# Fitting an antibody to a MIP18 family-like protein

The starting design is an antibody Fv set against the MIP18 family-like domain-containing protein from Thermogemmatispora. Its heavy chain makes most of the contacts, largely with target loops. Nothing here is measured in a lab: structures are predicted, and each effect is judged by the model's interface score.

Target sequence: MMTSTERLMQALAEVQDPELSISIVDMGLVQRLQEQEGQVTVELTLTSTGCPCADWIREDIEQRLLAEPGVREVKVVFSWERPWTPQRLTLRGRHALRQLGYALES

Starting design: VH: QVQLQQPGAELVKPGASVKLSCKASGYSFTTGIMNWVKQRPGQGLEWIGNILLPAGYTNYNERFKSKATLTVDTSSSTAYMQLSSLTSDDSAVYYCARTDILVGGLAYWGQGTLVTVSA VL: EIVMTQAAPSVPVTPGESVSISCRSSKSLLYGGNNYKLYWFLQRPGQSPQLLIYRASNRASGVPDRFSGSGSGTAFTLRISRVEAEDVGVYYCLQRRYRPSTFGAGTKLELK

Here is the predicted structure of the unmutated complex.
């Protein structure tokens, strides 16, 4: 039996980053996912300076999570707190990068 | 504000190599994809390849795989492209262009480096 | 390798006119839902390319609303309403759906 957070994380994993078309979860872009009484907060690692207009990734996340039972509101926030590193890639993320032609040898 | 700084010109001899730099400034530099694009005089644009920051994972257009080598120095926020075994066909402007993973596309461009291969 | 065709090498225009620039791909650029990995750039004389439109129809930050993108599948259009003198240059489409990323040959917008 999955918890609501586990179900929401699986749903979030279906959202793809707009550049590579890789799951934002598999890319390691999701820092935090919290749910309380139908309010879901998703915290993403900010990947570049001066782009406050990640509106379409926000819209994609909102649309996907609002489709889940019990979700009434979704808030997407961006954070500089923990910079992205390659260690945040999942095994699926690494596989997806190789399928795109990236050399990940070392 | 992020800016990509490239040297204006490089004059090199046939058969030599050149290493082009692309320095990011206006800090908050973290994760992104640095692309390189070739433009011969009076002609269109060709994608050479890119490198994922800060990891250094490379992806090349097959046409350029034996010509170009992409690297990064994260401590200086500088991406490099080395072009080897230069011929007159390599004379062109070379741009670096940065992609933000969450935005996509090539939103930030350097001014380009004119490489002239001449005896 | 995906071929991007911009059939018109140049388009003459009078300031204040509206124009459309076409781009066709040899294969569909769809990557999920109704999103297309198609991008438009303007290269003004002596300058580097500037991103105008990302994912077929979205204006990049700072791009005037007289620029709009449309299209689906393999056929895409950049529309410029009320062309201004600063809009002259070469317009390129770019696909990023398939590796290697490929540009169209460009369409030069010229003042009459």
């Amino acid at each position: 039996m999955m918890t609501s957070t586990e179900r929401l994380m699986q749903a979030l994993a279906e959202v793809q980053d707009p550049e590579l078309s890789i799951s934002i979860v598999d890319m390691g872009l999701v820092q935090r996912l919290q749910e309380q009484e139908g309010q879901v907060t998703v915290e993403l690692t900010l990947t570049s300076t001066g782009c406050p207009c990640a509106d379409w990734i926000r819209e994609d996340i909102e649309q996907r999570l609002l489709a889940e039972p019990g979700v009434r509101e979704v808030k997407v926030v961006f954070s500089w707190e923990r910079p992205w590193t390659p260690q945040r890639l999942t095994l699926r993320g690494r596989h997806a990068l190789r399928q795109l032609g990236y050399a990940l040898e070392s | 504000q992020v800016q990509l700084q490239q040297p204006g010109a490089e004059l090199v001899k046939p058969g030599a190599s050149v290493k082009l730099s692309c320095k990011a400034s206006g800090y908050s530099f973290t994760t992104g994809i640095m692309n390189w694009v070739k433009q011969r005089p009076g002609q269109g644009l060709e994608w050479i390849g890119n490198i994922l920051l800060p990891a250094g994972y490379t992806n090349y257009n097959e046409r350029f795989k034996s010509k170009a080598t992409l690297t990064v120095d994260t401590s200086s926020s500088t991406a490099y492209m080395q072009l080897s075994s230069l011929t007159s066909d390599d004379s062109a402007v070379y741009y670096c262009a940065r992609t933000d993973i969450l935005v996509g596309g090539l939103a930030y461009w350097g001014q380009g480096t004119l490489v002239t291969v001449s005896a | 390798e995906i071929v991007m065709t911009q059939a018109a090498p140049s388009v003459p225009v009078t300031p204040g006119e509206s124009v459309s620039i076409s781009c066709r791909s040899s294969k569909s650029l769809l990557y999920g839902g109704n999103n297309y990995k198609l991008y438009w750039f303007l290269q003004r004389p002596g300058q580097s390319p500037q991103l105008l439109i990302y994912r077929a129809s979205n204006r990049a930050s700072g791009v005037p609303d007289r620029f709009s993108g449309s299209g689906s599948g393999t056929a895409f259009t950049l529309r410029i309403s009320r062309v201004e003198a600063e809009d002259v240059g070469v317009y390129y489409c770019l696909q990023r759906r398939y590796r290697p990323s490929t540009f169209g040959a460009g369409t030069k917008l010229e003042l009459k």

The prefixes H: and L: mark the antibody's heavy and light chains, each numbered sequentially; target residues have no prefix. Both chains converge on Glu19, which forms a salt bridge with L:Arg96. CDR-H1 lies against Thr47 and Trp80, CDR-H2 stretches from Trp84 to Tyr102, and the light chain covers Trp56. Each design is made from and compared with the incumbent, the best so far.

## Around the Glu19 loop

What do H:G104R, L:K37S and L:R99N do together? H:Gly104 grazes Pro18 and Glu19, L:Lys37 hydrogen-bonds to Ser21 and the Glu19 backbone, and L:Arg99 brushes Leu100 and Tyr102. The design is predicted to bind worse. The new arginine rests on Trp56, but serine loses the lysine's hydrogen bonds, one possible cause among the combined changes.

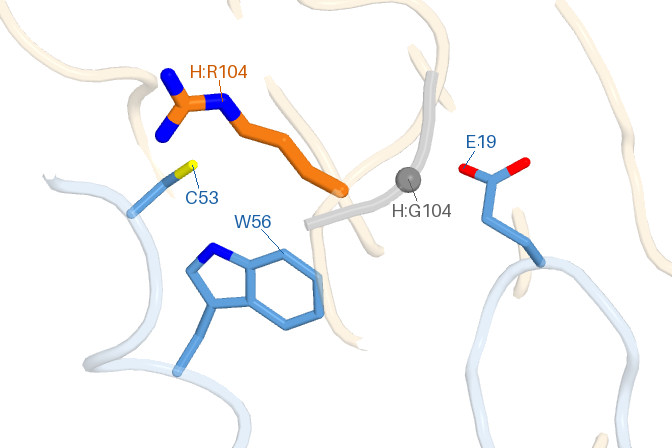
H:G104R near Glu19, Cys53 and Trp56, with the old residue gray, the new orange and the target's residues blue. Each close-up shows one of several predicted models, with close polar atoms joined by dashes; the text follows the consensus of the predictions, so the two can differ.

What if H:I33E replaces the isoleucine lying against Glu19 and Leu20? This is a far poorer predicted binder, with no reliable placement on the target. The mutation probably costs hydrophobic contact while putting a repelling charge beside Glu19.

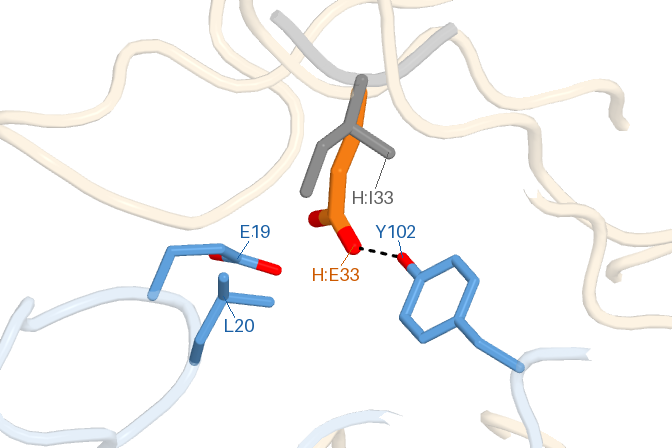
H:I33E with Glu19, Leu20 and Tyr102.

How does H:G105F fare, where the glycine backbone hydrogen-bonds to Glu19? It is about level by the score, so the starting design remains the incumbent. Phenylalanine only skims Glu19, but H:Thr99 gains a hydrogen bond to that glutamate, which may compensate.

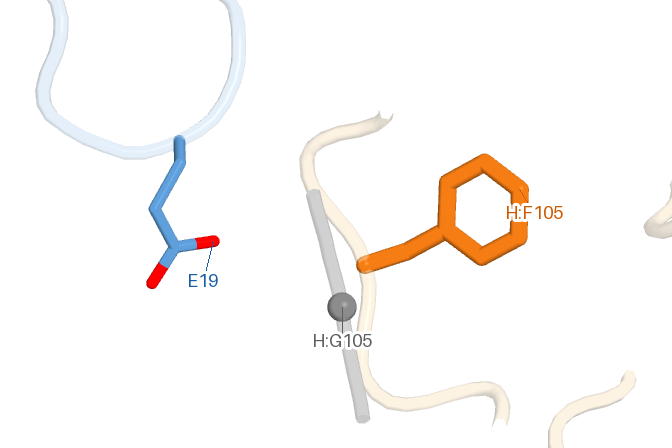
H:G105F beside Glu19.

What comes of L:Y31R, at a tyrosine in light contact with Gln16, Pro18 and Ser21? Predicted binding hardly changes, and the mutation is not kept. Arginine settles against Ser21, suggesting that this position tolerates another large, polar side chain.

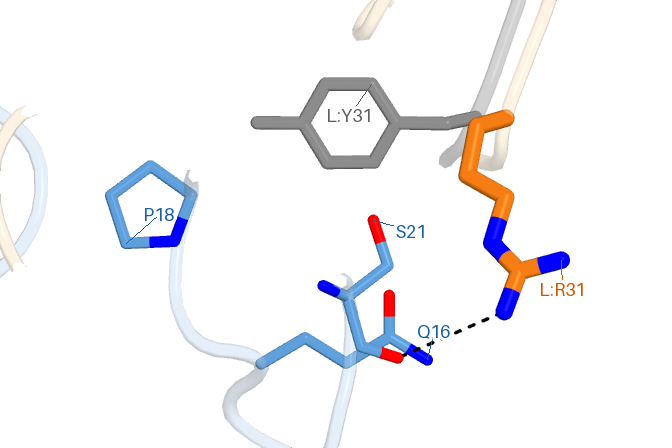
L:Y31R with Gln16, Pro18 and Ser21.

What happens with H:N50Q, L:K37Y and L:R55L? H:Asn50 hydrogen-bonds to Tyr102, L:Lys37 holds the Glu19 loop, and L:Arg55 leans on Trp56. The design is far inferior by the score and yields no trustworthy complex. Separate contact sites change at once, so no single mutation can be blamed.

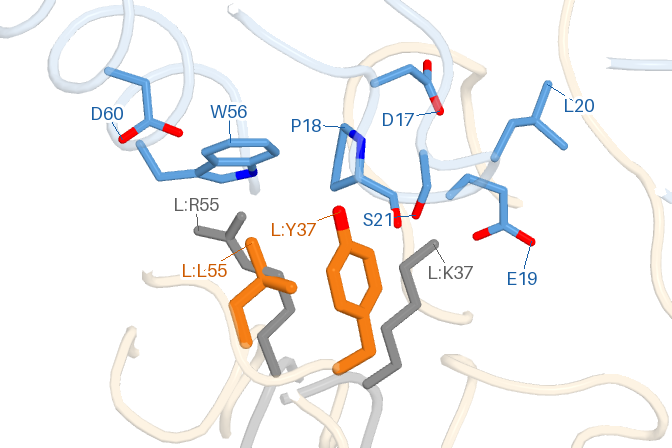
L:K37Y and L:R55L with Glu19, Ser21, Trp56 and Asp60.

## The heavy-chain loops at Trp84, Thr47 and Glu19

What does H:A55V do to a position that sits against Pro86? It gives a poorer predicted binder. Valine touches both Trp84 and Pro86, but H:Tyr57 loses contact with Leu97. The branched side chain may nudge CDR-H2 out of its fit.

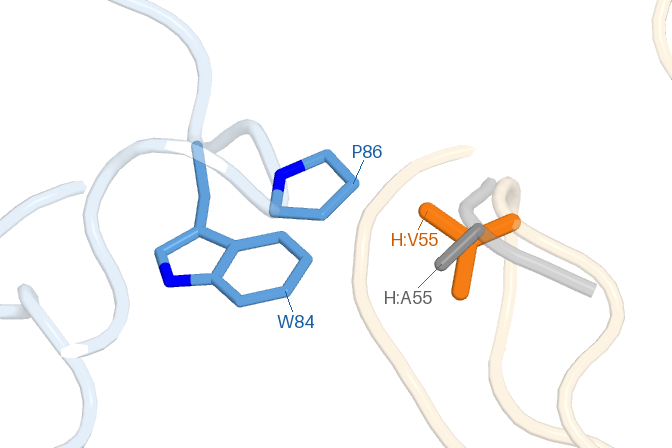
H:A55V with Trp84 and Pro86.

How does CDR-H3 respond to H:L102N, H:G104A and H:G105P? The leucine nestles against Thr47, Ile57 and Phe78, while the glycines lie by Glu19. The design is predicted to bind worse. Asparagine hydrogen-bonds to Thr47 and the Thr45 backbone, alanine meets Cys53, and proline meets Pro18. These gains may not repay the lost hydrophobic packing and backbone freedom.

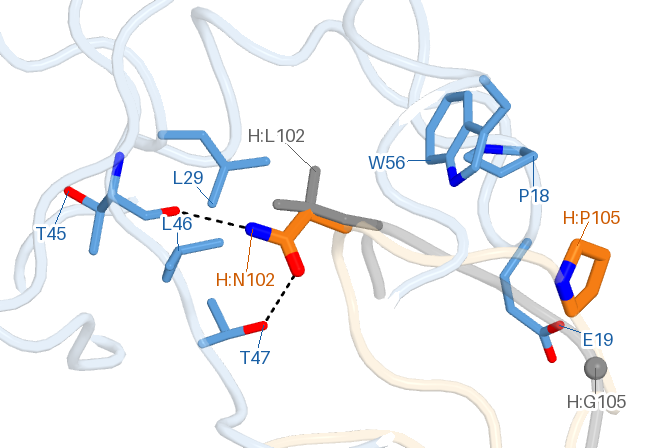
H:L102N and H:G105P with Pro18, Glu19, Thr45 and Thr47.

What about H:S28D, at a serine resting on Thr49 and Trp80? It is inferior by the score. Aspartate keeps only a glancing contact with Trp80, despite polar contacts gained elsewhere. A carboxylate, which prefers water, probably suits this aromatic surface poorly.

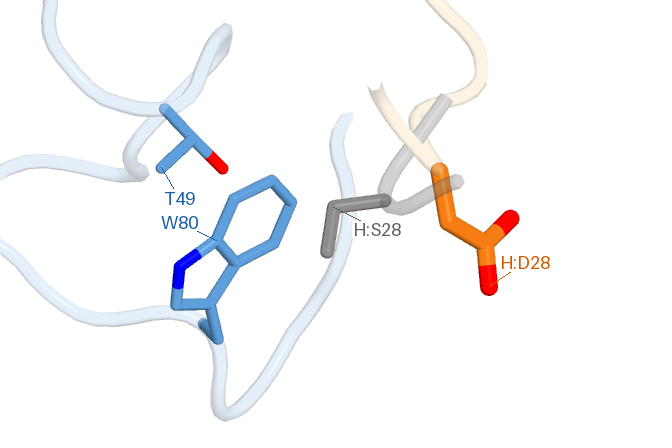
H:S28D with Thr49 and Trp80.

What follows when H:D100A removes an aspartate that hydrogen-bonds to Thr47 and touches Ser48? Predicted binding stays much the same, and the incumbent stands. Alanine makes little contact, while H:Thr31 gains a hydrogen bond to the Thr47 backbone and H:Thr99 to Glu19. These residues seem able to cover the loss.

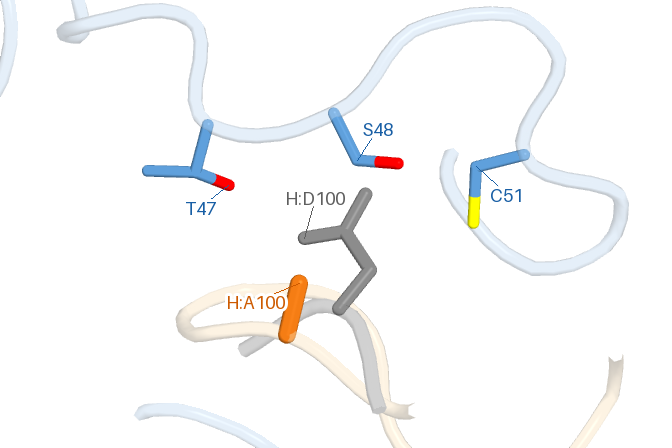
H:D100A with Thr47, Ser48 and Cys51.

What is the effect of H:T30R, H:L53W and L:R96E? H:Thr30 hydrogen-bonds to the Thr47 backbone and touches Trp80, H:Leu53 grazes Trp84, and L:Arg96 pairs with Glu19. The design is predicted to bind far worse, and its placement is uncertain. Reversing the charge opposite Glu19 is a plausible cause, though the bulky heavy-chain replacements could also contribute.

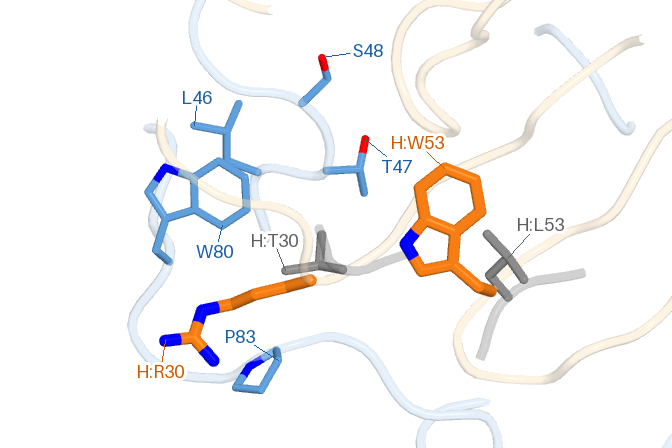
H:T30R and H:L53W with Thr47, Trp80 and Pro83.

And H:T99D, at a threonine lying against Glu19? This design is far inferior by the score. Aspartate still touches Glu19, bringing like charges together, and the backbone hydrogen bond from H:Gly105 disappears. As with H:I33E, repulsion is the likely problem.

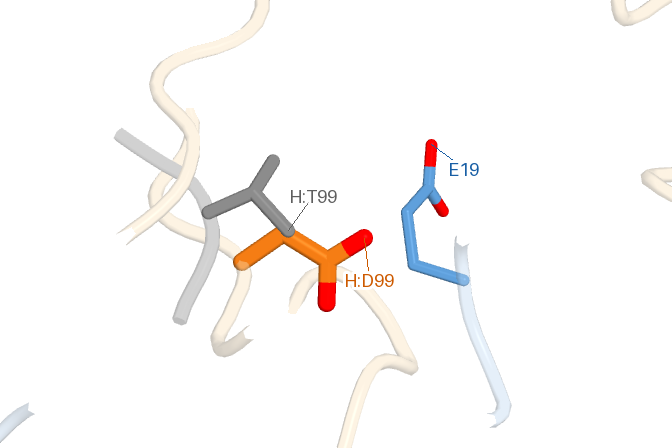
H:T99D beside Glu19.

## CDR-H2 from Trp84 to Tyr102

What changes with H:N59V, where asparagine hydrogen-bonds to the Leu100 backbone and lies along Gly101 and Tyr102? The design is a comparable predicted binder and is not adopted. Valine keeps the packing without the hydrogen bond, so a compact fit may matter more here than polarity.

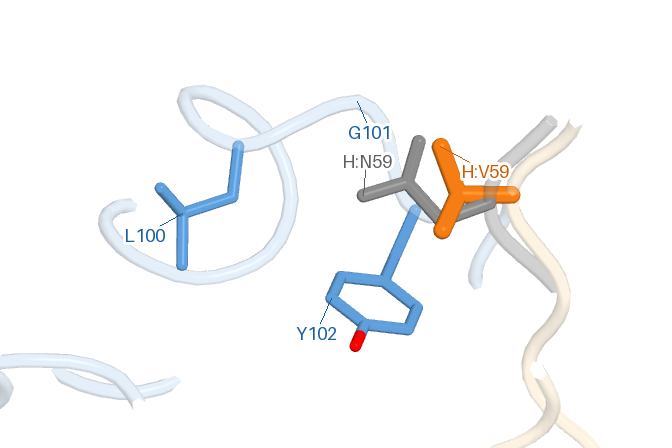
H:N59V with Leu100, Gly101 and Tyr102.

How does H:P54A fare, at a proline resting on Trp84? It is predicted to bind better and becomes the incumbent. Alanine keeps the Trp84 contact, H:Leu52 reaches Tyr102, and H:Thr99 takes over from H:Gly105 in hydrogen-bonding to Glu19. Removing proline's backbone constraint may let the loop settle more comfortably.

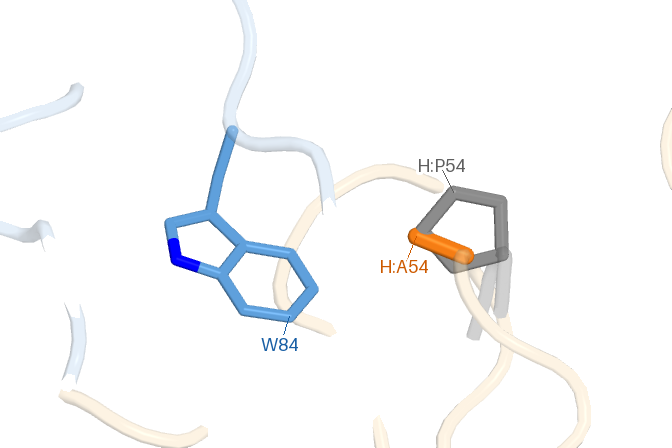
H:P54A beside Trp84.

What does H:N59Y do at the asparagine that meets Leu100, Gly101 and Tyr102? The design is a poorer predicted binder than the new incumbent. Tyrosine touches the same residues but lacks the hydrogen bond to Leu100. Since valine gives up that bond without penalty, the ring's bulk is the likelier cause.

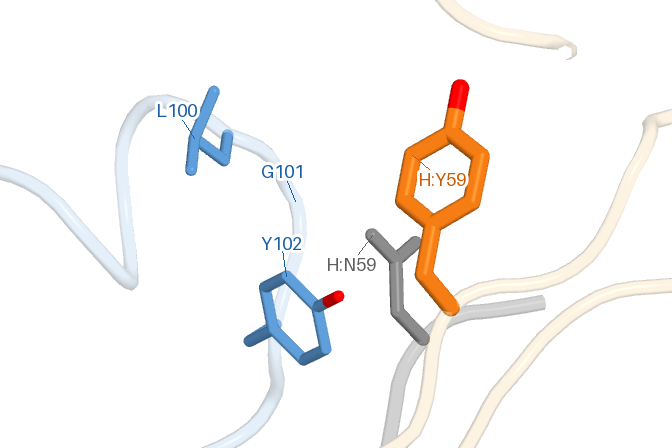
H:N59Y with Leu100, Gly101 and Tyr102.

## Both chains across the Tyr102 and Glu19 patches

What results from H:Y57L, H:I101R and L:K37Y? In the incumbent, H:Tyr57 lies among Pro86, Leu97, Tyr102 and Leu104 and hydrogen-bonds to Arg94. H:Ile101 touches Asp17, Met27 and Leu29 and, like L:Lys37, hydrogen-bonds to the Glu19 backbone. The design is a far poorer predicted binder, with no dependable arrangement to inspect. Losing the tyrosine ring, putting a charge in a largely hydrophobic site and replacing the lysine could each contribute.

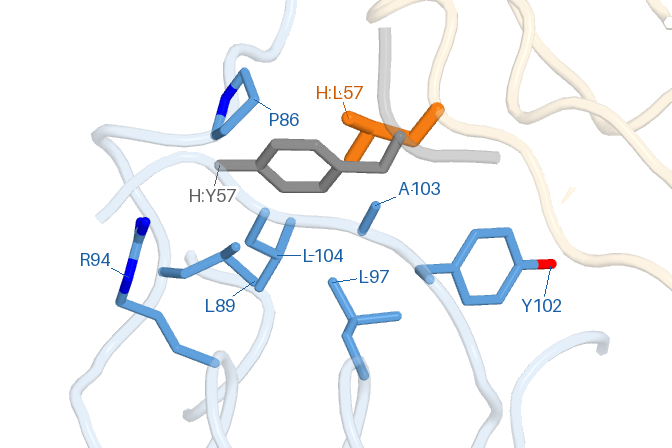
H:Y57L with Pro86, Arg94, Leu97, Tyr102 and Leu104.

What about H:T30S, H:Y108R and L:R99Y? In the incumbent, H:Thr30 only brushes Leu46 and Trp84, H:Tyr108 hydrogen-bonds to the backbone of Gly50 and Cys51, and L:Arg99 to that of Leu100. The design is superior by the score and becomes the incumbent, retaining H:P54A. Serine hydrogen-bonds to the Trp84 backbone, H:Arg108 has no lasting target contact, and L:Tyr99 lies against Leu100 and Tyr102, hydrogen-bonding to the latter. A ring with a hydroxyl plausibly suits that patch, but no mutation here is tested alone.

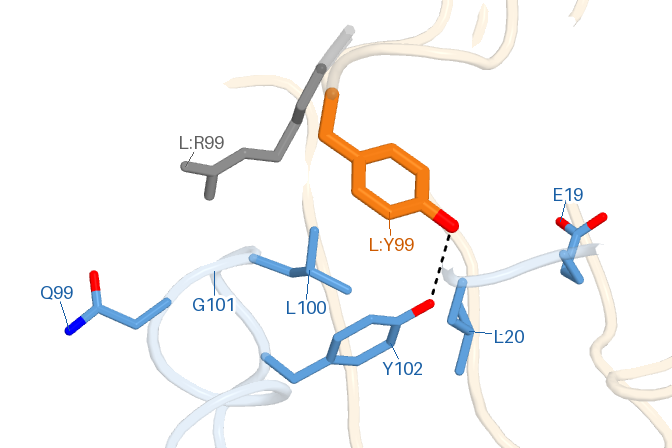
L:R99Y with Leu20, Leu100, Gly101 and Tyr102.

How does CDR-L1 take L:Y31D, L:N35L and L:K37H? L:Tyr31 now touches Gln16, Pro18, Ser21 and Trp56, L:Asn35 meets Trp56, and L:Lys37 still holds Glu19 and Ser21. The design is roughly equal by the score and is not carried forward. Aspartate and histidine both hydrogen-bond to Ser21, while leucine covers Pro18 and Trp56, apparently an even exchange.

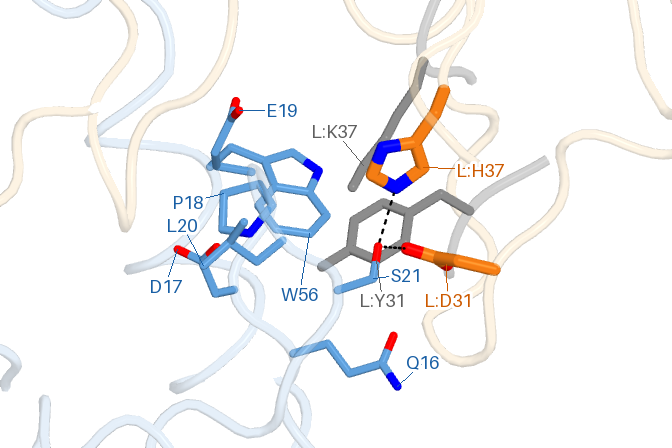
L:Y31D and L:K37H with Pro18, Glu19, Ser21 and Trp56.

What do H:Y57M, H:I101H and L:Y99L do? Both tyrosines contact the Tyr102 patch, and the isoleucine sits against Asp17, Met27 and Leu29. The design is predicted to bind far worse and cannot be placed reliably. Lost aromatic packing and hydroxyl bonds, or a polar ring in the isoleucine's site, may be responsible.

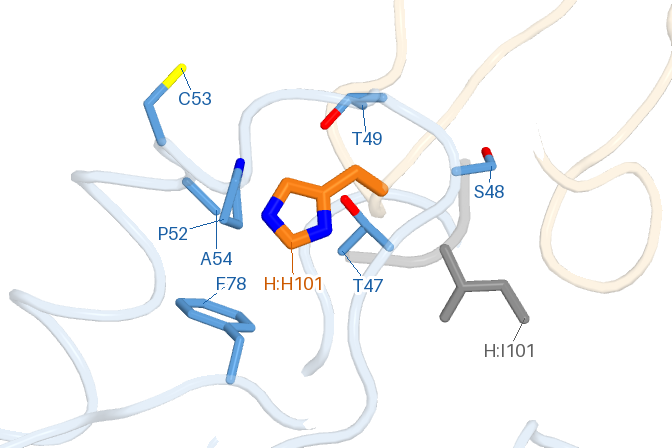
H:I101H laid onto the earlier design's pose, with Thr47, Cys53, Ala54 and Phe78.

## The whole interface

The best design overall carries H:T30S, H:P54A, H:Y108R and L:R99Y, and is predicted to bind far better than the start.

Its sequence: VH: QVQLQQPGAELVKPGASVKLSCKASGYSFSTGIMNWVKQRPGQGLEWIGNILLAAGYTNYNERFKSKATLTVDTSSSTAYMQLSSLTSDDSAVYYCARTDILVGGLARWGQGTLVTVSA VL: EIVMTQAAPSVPVTPGESVSISCRSSKSLLYGGNNYKLYWFLQRPGQSPQLLIYRASNRASGVPDRFSGSGSGTAFTLRISRVEAEDVGVYYCLQRRYYPSTFGAGTKLELK

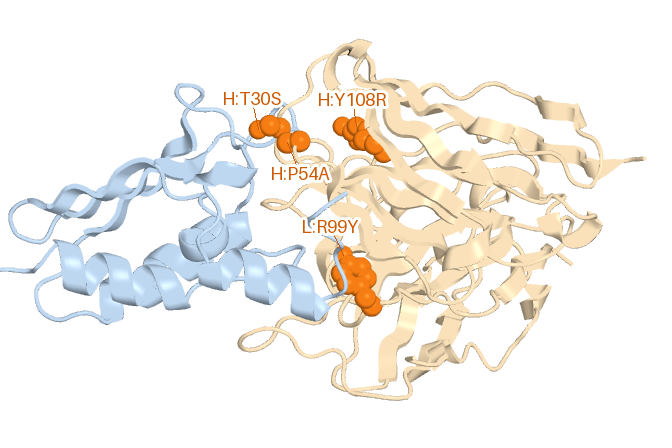
The whole final complex, with the target pale blue, the binder pale orange and side chains that differ from the start as orange spheres.

Around Glu19, the predictions favor positive or neutral partners: L:Arg96 for the salt bridge, H:Thr99 for a hydrogen bond, and a residue at L:37 that can bond to Ser21. Hydrophobic side chains appear to suit H:33, H:101 and H:102, against Leu20, Met27 and Leu29.

Around Tyr102, they favor tyrosines at H:57 and L:99, a hydrogen bond from H:Asn50 and a compact residue at H:59. Beside Trp84 and Pro86, they favor small side chains, with alanine at H:54 and H:55. Support for the tyrosines, H:Asn50, H:Ile101, H:Leu102, L:Lys37 and L:Arg96 is less direct, resting on modelled contacts and combined mutations.

Above all, the predictions argue against acidic residues at H:33 and H:99, next to Glu19. They also disfavor aspartate at H:28, added bulk at H:55 or H:59, and replacing H:Tyr57 and H:Ile101 together.